# Shaping a nanobody against an Rrf2 family regulator

The target is an Rrf2 family transcriptional regulator from Bacteroidota. Its binding site combines helices and loops from both ends of the chain, with a mix of nonpolar, polar and charged side chains.

Target sequence: MLTKTSEYALRSIVYVAMQAAEGKKIGIKEIAKELELPLHFIGKILQDLVRKGIIASIKGPNGGFYLSRPASEITIMEVVRVIDGVEAFKRCGLGLKHCSDTHPCPLHHDFKKYRDGLATLFSTKTIRDLVQDIQNGHAFIRNRPETAAMSFMISPDIDKLPDENF

Starting nanobody: QVQLVETGGGLVQPGGSLRLSCTASGFTFSIYMMHWVRQAPGKGLEWLSGISPNGNRTFYADSVKGRFTISRDNAKNTLYLQMNSLQPDDTAVYFCAKPPSLFSPSGSFYWGQGTQVTVSS

Modelled complex:
């Protein structure tokens, strides 16, 4: 549905927006660490977002990335379009390159209905909306396998439990 | 560098209360969901409680629901656990935990050195 690149772009923008609400600009190393991605990969994503005017950057020791416009003015669709282009919501449900109204795949009519609904949703949801849902604990930003992560592994250094102070 | 420092543990009688604190640094505390976990002697880690970044929603394991209250003060970068009606089975090292990222489906949580809570008559 969303490409991996669009997912990472949205996560980056949400992270930048949440830090900006705390008065902070964020460097590429921190974004890459947060997303668990190599610097060069996230660097390409951030360059695209800067080039298209979604985020901006300031060089120097107090520099970093920030939103170029208020989070309430940036829709999910704008981000997806910047990353995946204008064809993001014309893709075939079966992945056929030539699927269209004049050359339909078996899913074309039904898939188009839901894809158009998703495009409408993305055109109305803003980065501010995503940030608010995360801050309130209502969104899926809670790690989907959070229970598994909590039940399976908390830290690699569990054997270093101290017994020194009360 | 992420640092979490738990304090407030100690020896308490059954039925007693303790308030644990966790001071956070090296990350923007106010944007992360935070958790309390514990490890009893000879046992694995047990998740106890979680709290949303702004504090508006809280979550509890059944074993502590109604007895423990999680809270946070984002201005002080501090997470709290109020523990009431403590029983010997609550004896453990208590840790506060930060998720590895906002968005990662996996990864290791960060935690501190822990604070010992001992419930004994």
């Amino acid at each position: 549905m969303l490409t991996k690149t669009s997912e990472y772009a949205l996560r980056s923008i949400v992270y930048v927006a949440m830090q900006a609400a705390e008065g902070k600009k964020i460097g590429i190393k921190e974004i890459a660490k947060e997303l668990e991605l190599p610097l060069h990969f996230i660097g390409k994503i951030l360059q695209d977002l800067v080039r298209k005017g979604i985020i901006a950057s300031i060089k120097g020791p107090n520099g970093g990335f920030y939103l170029s416009r208020p989070a309430s003015e940036i829709t999910i669709m704008e981000v997806v379009r910047v990353i995946d282009g204008v064809e993001a919501f014309k893709r075939c449900g079966l992945g056929l390159k030539h699927c269209s109204d004049t050359h339909p795949c078996p899913l074309h009519h039904d898939f188009k209905k839901y894809r158009d609904g998703l495009a409408t949703l993305f055109s109305t949801k803003t980065i501010r909306d995503l940030v608010q849902d995360i801050q309130n604990g209502h969104a899926f930003i809670r790690n989907r396998p959070e229970t598994a992560a909590m039940s399976f592994m908390i830290s690699p250094d569990i054997d270093k439990l101290p017994d020194e102070n009360f | 560098q992420v640092q979490l420092v738990e304090t407030g543990g100690g020896l308490v009688q059954p039925g007693g209360s303790l308030r644990l604190s966790c001071t956070a640094s090296g990350f923007t505390f106010s944007i992360y969901m935070m958790h309390w976990v514990r490890q009893a002697p000879g046992k694995g880690l047990e998740w106890l409680s979680g709290i949303s970044p702004n504090g508006n929603r809280t979550f509890y394991a059944d074993s502590v629901k109604g007895r423990f209250t999680i809270s946070r003060d984002n201005a002080k970068n501090t997470l709290y656990l109020q523990m009431n009606s403590l029983q010997p089975d609550d004896t453990a090292v208590y840790f506060c935990a930060k998720p590895p990222s906002l968005f990662s489906p996996s990864g290791s949580f960060y935690w501190g050195q822990g604070t010992q809570v001992t419930v004994s008559s």

Numbering is sequential along each chain and follows no antibody scheme. All structures and effects on binding described here are computed predictions, not laboratory measurements. Each mutant is compared with the baseline, the best design up to that point.

## CDR1 and CDR2

T28->Q/N54->H is predicted to destabilize the complex severely. In the baseline, binder T28 hydrogen-bonds to target Q19 and K24, while binder N54 bonds to target N136 and the backbone of Q135. Larger side chains may not fit these close polar contacts, but the mutant has no reliable pose to confirm it.

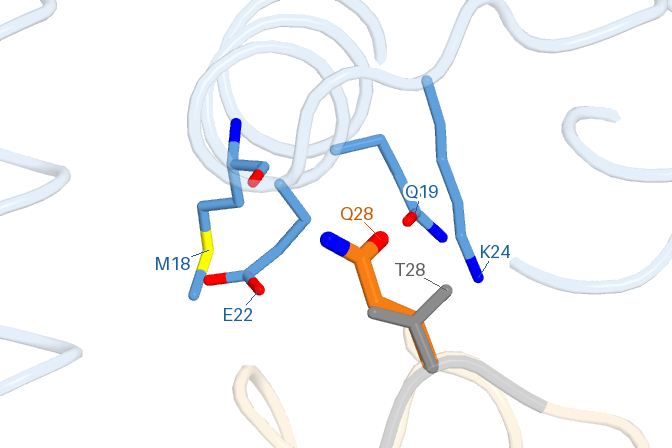
T28->Q is overlaid on the baseline pose near target M18, Q19, E22 and K24, with the old side chain gray, the new one orange and target residues blue. The close-ups each come from a single predicted structure, whose polar contacts are dashed; only those that persist from model to model count as bonds in the text.

With M33->Y/S52->L/N54->T, predicted affinity falls sharply. Binder M33 originally rests against target R142, and binder S52 skims target residues 135 to 137, where the N54 hydrogen bonds form. The mutant cannot be placed with confidence, so crowding and the loss of those bonds are only plausible causes.

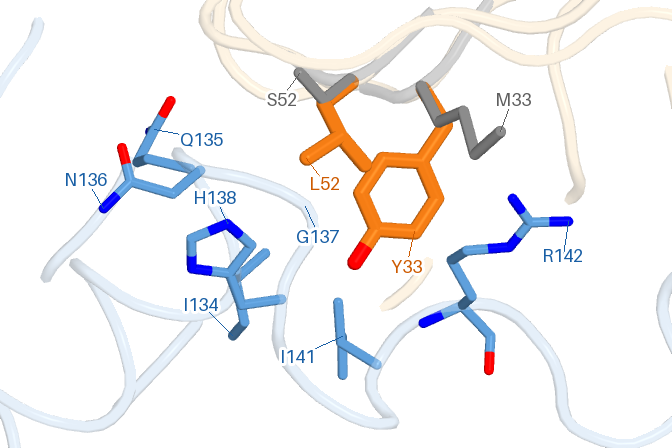
M33->Y and S52->L are overlaid on the baseline pose beside target Q135, N136, G137 and R142.

The predicted effect of R57->N/L102->I/S108->T is negative. In the baseline, binder R57 lies against target G137 and H138, binder L102 meets target Y15, M18 and E34, and binder S108 is peripheral. No dependable pose shows which change matters, and the starting design remains the baseline.

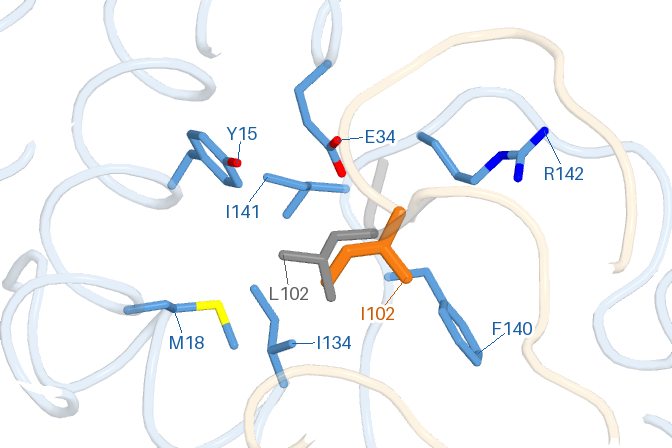
L102->I is shown with target Y15, M18, E34 and I134.

## CDR1, CDR3 and the target's N-terminal region

Y32->F/P100->R/F109->A is predicted to stabilize the complex. Where proline hardly reached target E36, binder R100 forms a salt bridge with it. There are losses too: binder F32 lacks the hydroxyl to bond to target E34, A109 gives up packing against target I154, and S104 loses its bond to target E36. The pose shifts, bringing binder H35 and P53 against target F152 and I134, respectively. The charge pair is a likely contributor, though it is not tested alone. All three substitutions enter the baseline.

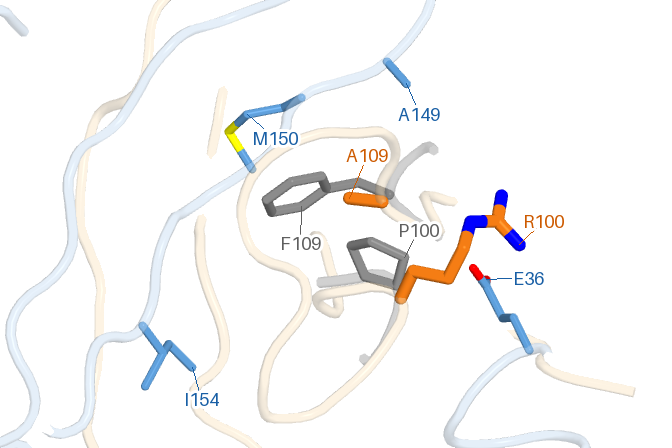
F109->A and P100->R are shown with target E36, A149, M150 and I154.

Predicted affinity falls steeply for I31->A/F32->Q/F103->Y. In the baseline, binder I31 covers target Y15, M18 and Q19, binder F103 sits among target R11, V14 and I134, and binder F32 only grazes target E34. Alanine removes nonpolar surface, and tyrosine may push a hydroxyl into a largely nonpolar patch. Both explanations are inferences, since the mutant's position is uncertain.

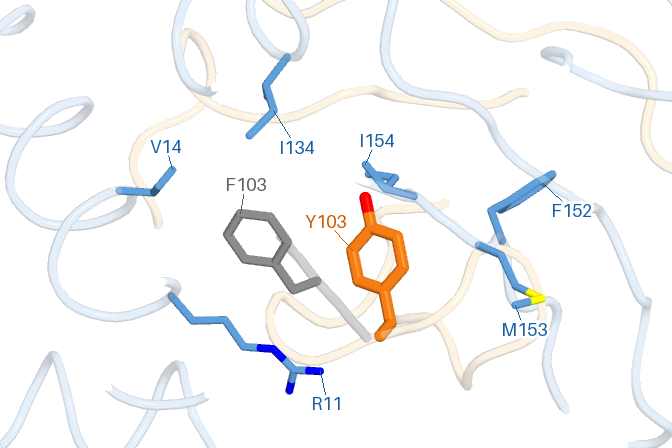
F103->Y is overlaid on the baseline pose among target R11, V14 and I134.

F32->W/L102->I/P105->Y is predicted to destabilize the complex. Despite its size, binder W32 only brushes target Y15 and E34. Binder I102 keeps leucine's contact with target Y15 and its backbone bond to target E34. As the pose shifts, binder position 105 trades target F152 for packing against A148 and a backbone bond to S151. Further contacts appear elsewhere, so the contacts do not explain the decline.

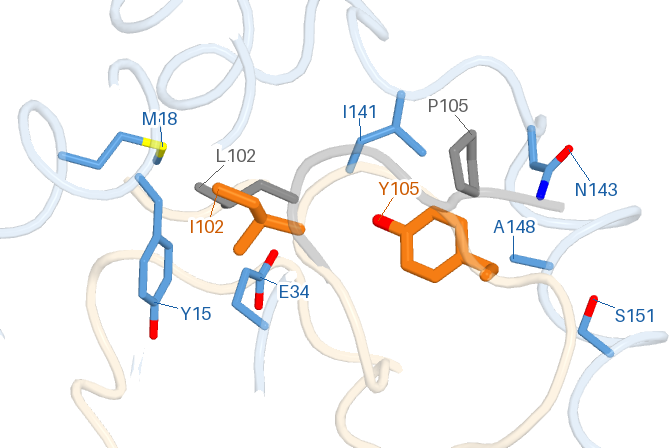
P105->Y and L102->I are shown with target Y15, E34, A148 and S151.

For I31->F/P105->S, the predicted effect is strongly negative. A phenyl ring may be too large for the space binder I31 fills against target Y15, M18 and Q19. Serine may also loosen CDR3, where the rigid proline rests on target F152. No trustworthy pose is available to separate these possibilities.

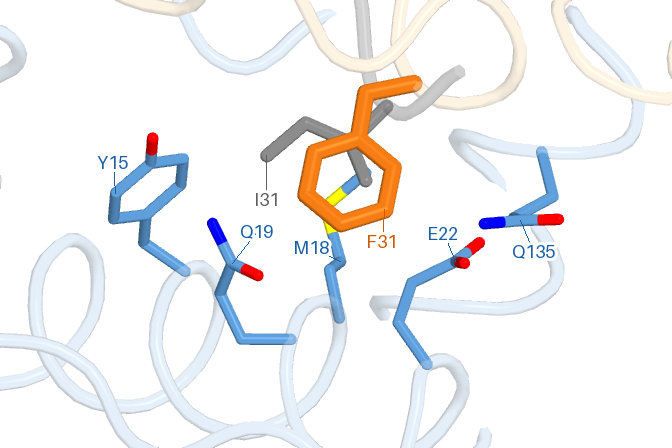
I31->F is shown beside target Y15, M18, Q19 and E22.

With L102->I/A109->F, predicted affinity rises. Binder I102 retains target Y15 and the backbone bond to target E34, and in a shifted pose also reaches M18 and I134. Binder F109 lies against target F152, whereas alanine had no lasting partner. Elsewhere, binder H35 gains target F140, while binder R57 loses a bond to target G137. Better nonpolar packing is a reasonable reading, and the pair is carried forward.

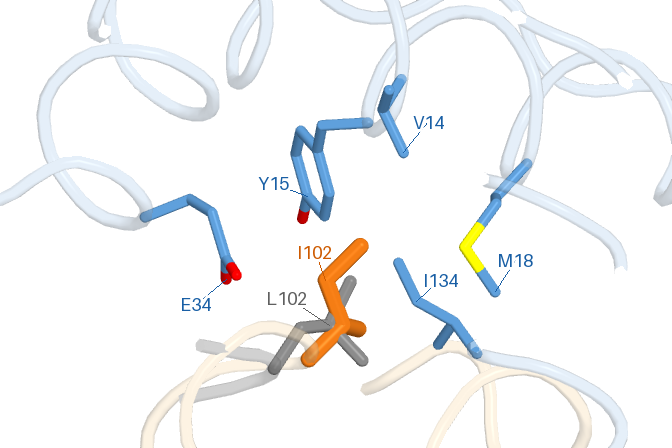
L102->I is shown among target V14, Y15, M18, E34 and I134.

## CDR2, CDR3 and the target's C-terminal region

I31->H/S52->E/P105->I is predicted to destabilize the complex greatly. All three binder positions make contacts in the baseline: I31 with target M18, Q19 and E22, S52 with target N136, and P105 with target A139 and F140. Added polarity at 31, a longer charged side chain at 52 or a freer backbone at 105 could each interfere, but the mutant's binding geometry is unresolved.

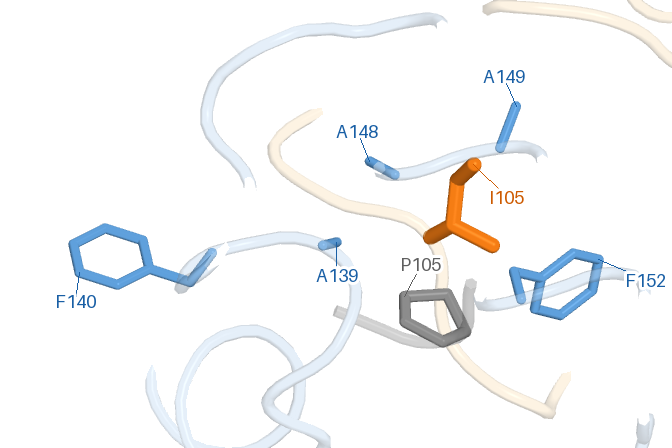
P105->I is shown near target A139, F140 and F152.

The predicted effect of F32->Y/Y110->W is positive. Binder Y32 regains its hydrogen bond and packing with target E34, whose carboxylate is a natural partner for a hydroxyl. Binder W110 loses tyrosine's contact with target I158 and finds no steady replacement, while the binder's framework residue W47 gains target A149. The contacts point to Y32 without isolating it. Both substitutions join the baseline.

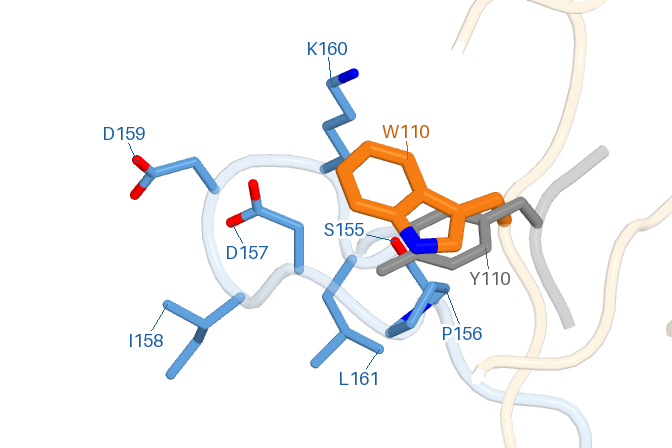
Y110->W is shown beside target residues S155 through L161.

R57->N/P99->E/W110->Y leaves predicted affinity essentially unchanged. Binder N57 replaces arginine's contacts with target N136 and H138 by a bond to the N136 backbone. Binder E99 and Y110, at positions previously without partners, just reach target F140 and K33, respectively. The pose shifts, and binder W47 loses target A149 and M153. Gains and losses may cancel, and the baseline is kept.

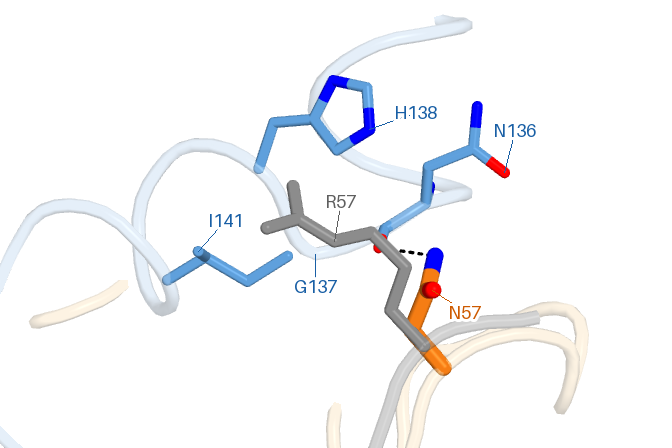
R57->N is shown with target N136, G137, H138 and I141.

For S108->N/W110->Y, the predicted effect is about neutral. Either residue at binder position 108 only skims target S155, and neither ring at 110 holds a steady contact. Binder W47 loses target M153 at little apparent cost. The baseline stays, but these two neutral mutants suggest that tryptophan at 110 matters little.

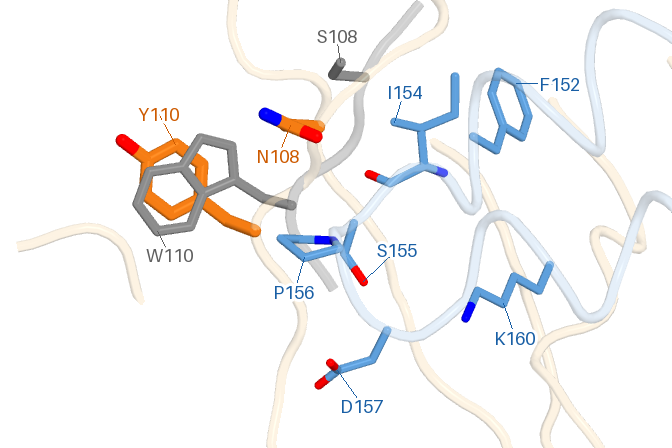
W110->Y and S108->N are shown near target I154, S155, P156 and D157.

Predicted affinity falls sharply with S52->R/G107->N. Binder S52 fits against target N136, where arginine may lack room. Binder G107 has no stable contact, though glycine could help CDR3 bend. The mutant yields no credible pose, but it fits a pattern: every mutant that enlarges residue 52 fares much worse, always alongside other substitutions.

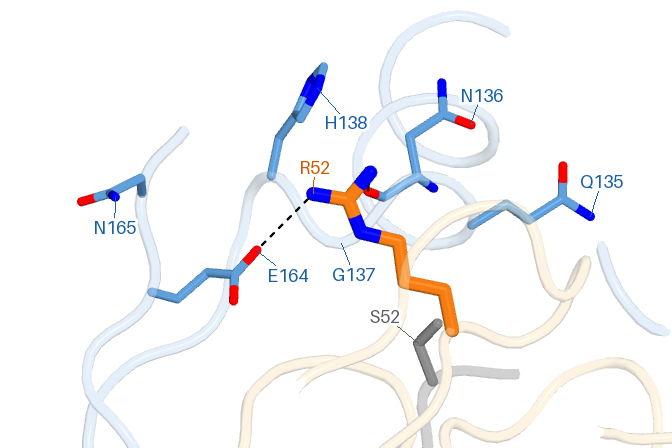
S52->R is shown beside target Q135, N136, G137 and H138.

## The CDR3 tip and the CDR2 flank

I102->L/S108->N is predicted to destabilize the complex. Binder L102 keeps the contacts with target Y15 and E34 and adds M18, while binder N108 drifts from target S155. The pose shifts, however, and binder M33 loses target F140, F103 loses target I134, and N54 loses a backbone bond to target Q135. Since N108 is tolerated in an earlier mutant, leucine may be seating the whole interface less well in this background.

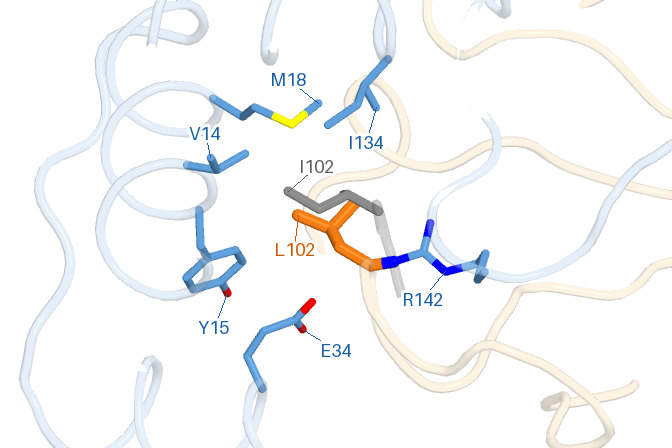
I102->L is shown among target V14, Y15, M18, E34 and I134.

R57->Y/S101->R has a strongly negative predicted effect. Binder Y57 still touches target N136 but loses arginine's packing and hydrogen bond with target H138. Binder R101, replacing a serine that grazed target E34, forms a salt bridge with target E36 but also approaches the positive target R11. The pose shifts as well. Repulsion and lost contacts may outweigh the bridge, so a new charge has to be judged against all its neighbours.

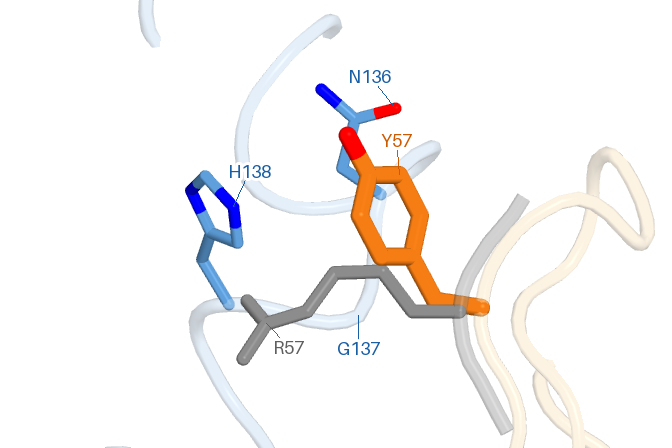
R57->Y is shown with target N136, G137 and H138.

With R57->H/F59->R/S101->W, predicted affinity falls far below the baseline. Histidine may not reproduce the hold of binder R57 on target N136 and H138. Arginine puts a charge where binder F59 meets the ring of target F140, and tryptophan adds bulk near target E34. With no reliable pose, the cause stays uncertain.

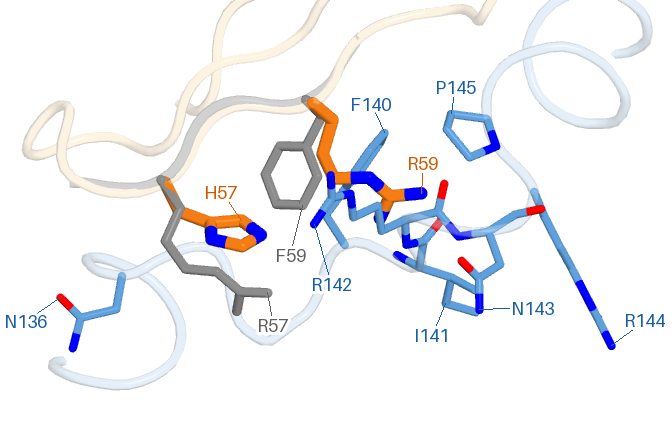
R57->H and F59->R are overlaid on the baseline pose near target N136, F140, R142 and P145.

## The whole interface

The best design is the baseline established by F32->Y/Y110->W. It differs from the start by P100->R/L102->I/Y110->W, as positions 32 and 109 have returned to their original residues. Its predicted affinity is far higher than that of the start, and its interface is modelled with confidence.

Final nanobody: QVQLVETGGGLVQPGGSLRLSCTASGFTFSIYMMHWVRQAPGKGLEWLSGISPNGNRTFYADSVKGRFTISRDNAKNTLYLQMNSLQPDDTAVYFCAKPRSIFSPSGSFWWGQGTQVTVSS

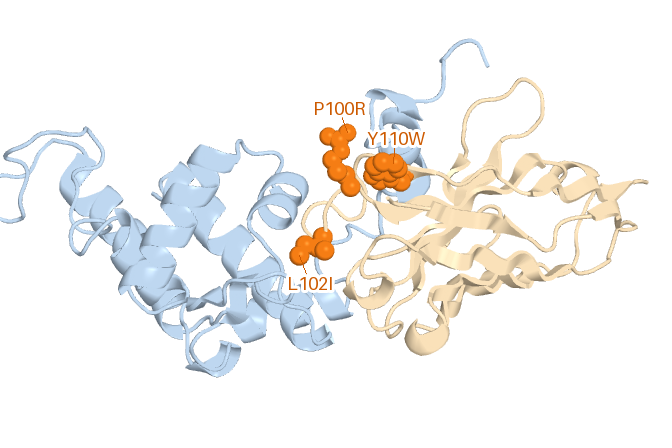
The whole final complex is shown with the target pale blue, the binder pale orange and the side chains that differ from the start as orange spheres.

The predictions favor a binder that lays nonpolar side chains across target V14, Y15, M18 and I134: isoleucine at 31 and 102, and phenylalanine at 103. The preference at 102 depends on context, since I102 also appears in mutants that lose ground. A second cluster, binder M33, H35, W47 and F59, surrounds target F140, while binder F109 meets target M153.

Around this packing, the predictions favor matched polar partners: arginine at binder position 100 for target E36, tyrosine at 32 for target E34, and short hydrogen-bonding residues at 28 for target Q19 and K24 and at 54 for target Q135 and N136. Position 57 appears suited to arginine or asparagine, and 108 and 110 tolerate conservative changes.

The features to avoid are inferred from combined substitutions. The predictions disfavor mutants with bulk at binder positions 52 or 101, a positive charge close to target R11, a ring at 57, or replacements for binder I31, N54, F103 and P105.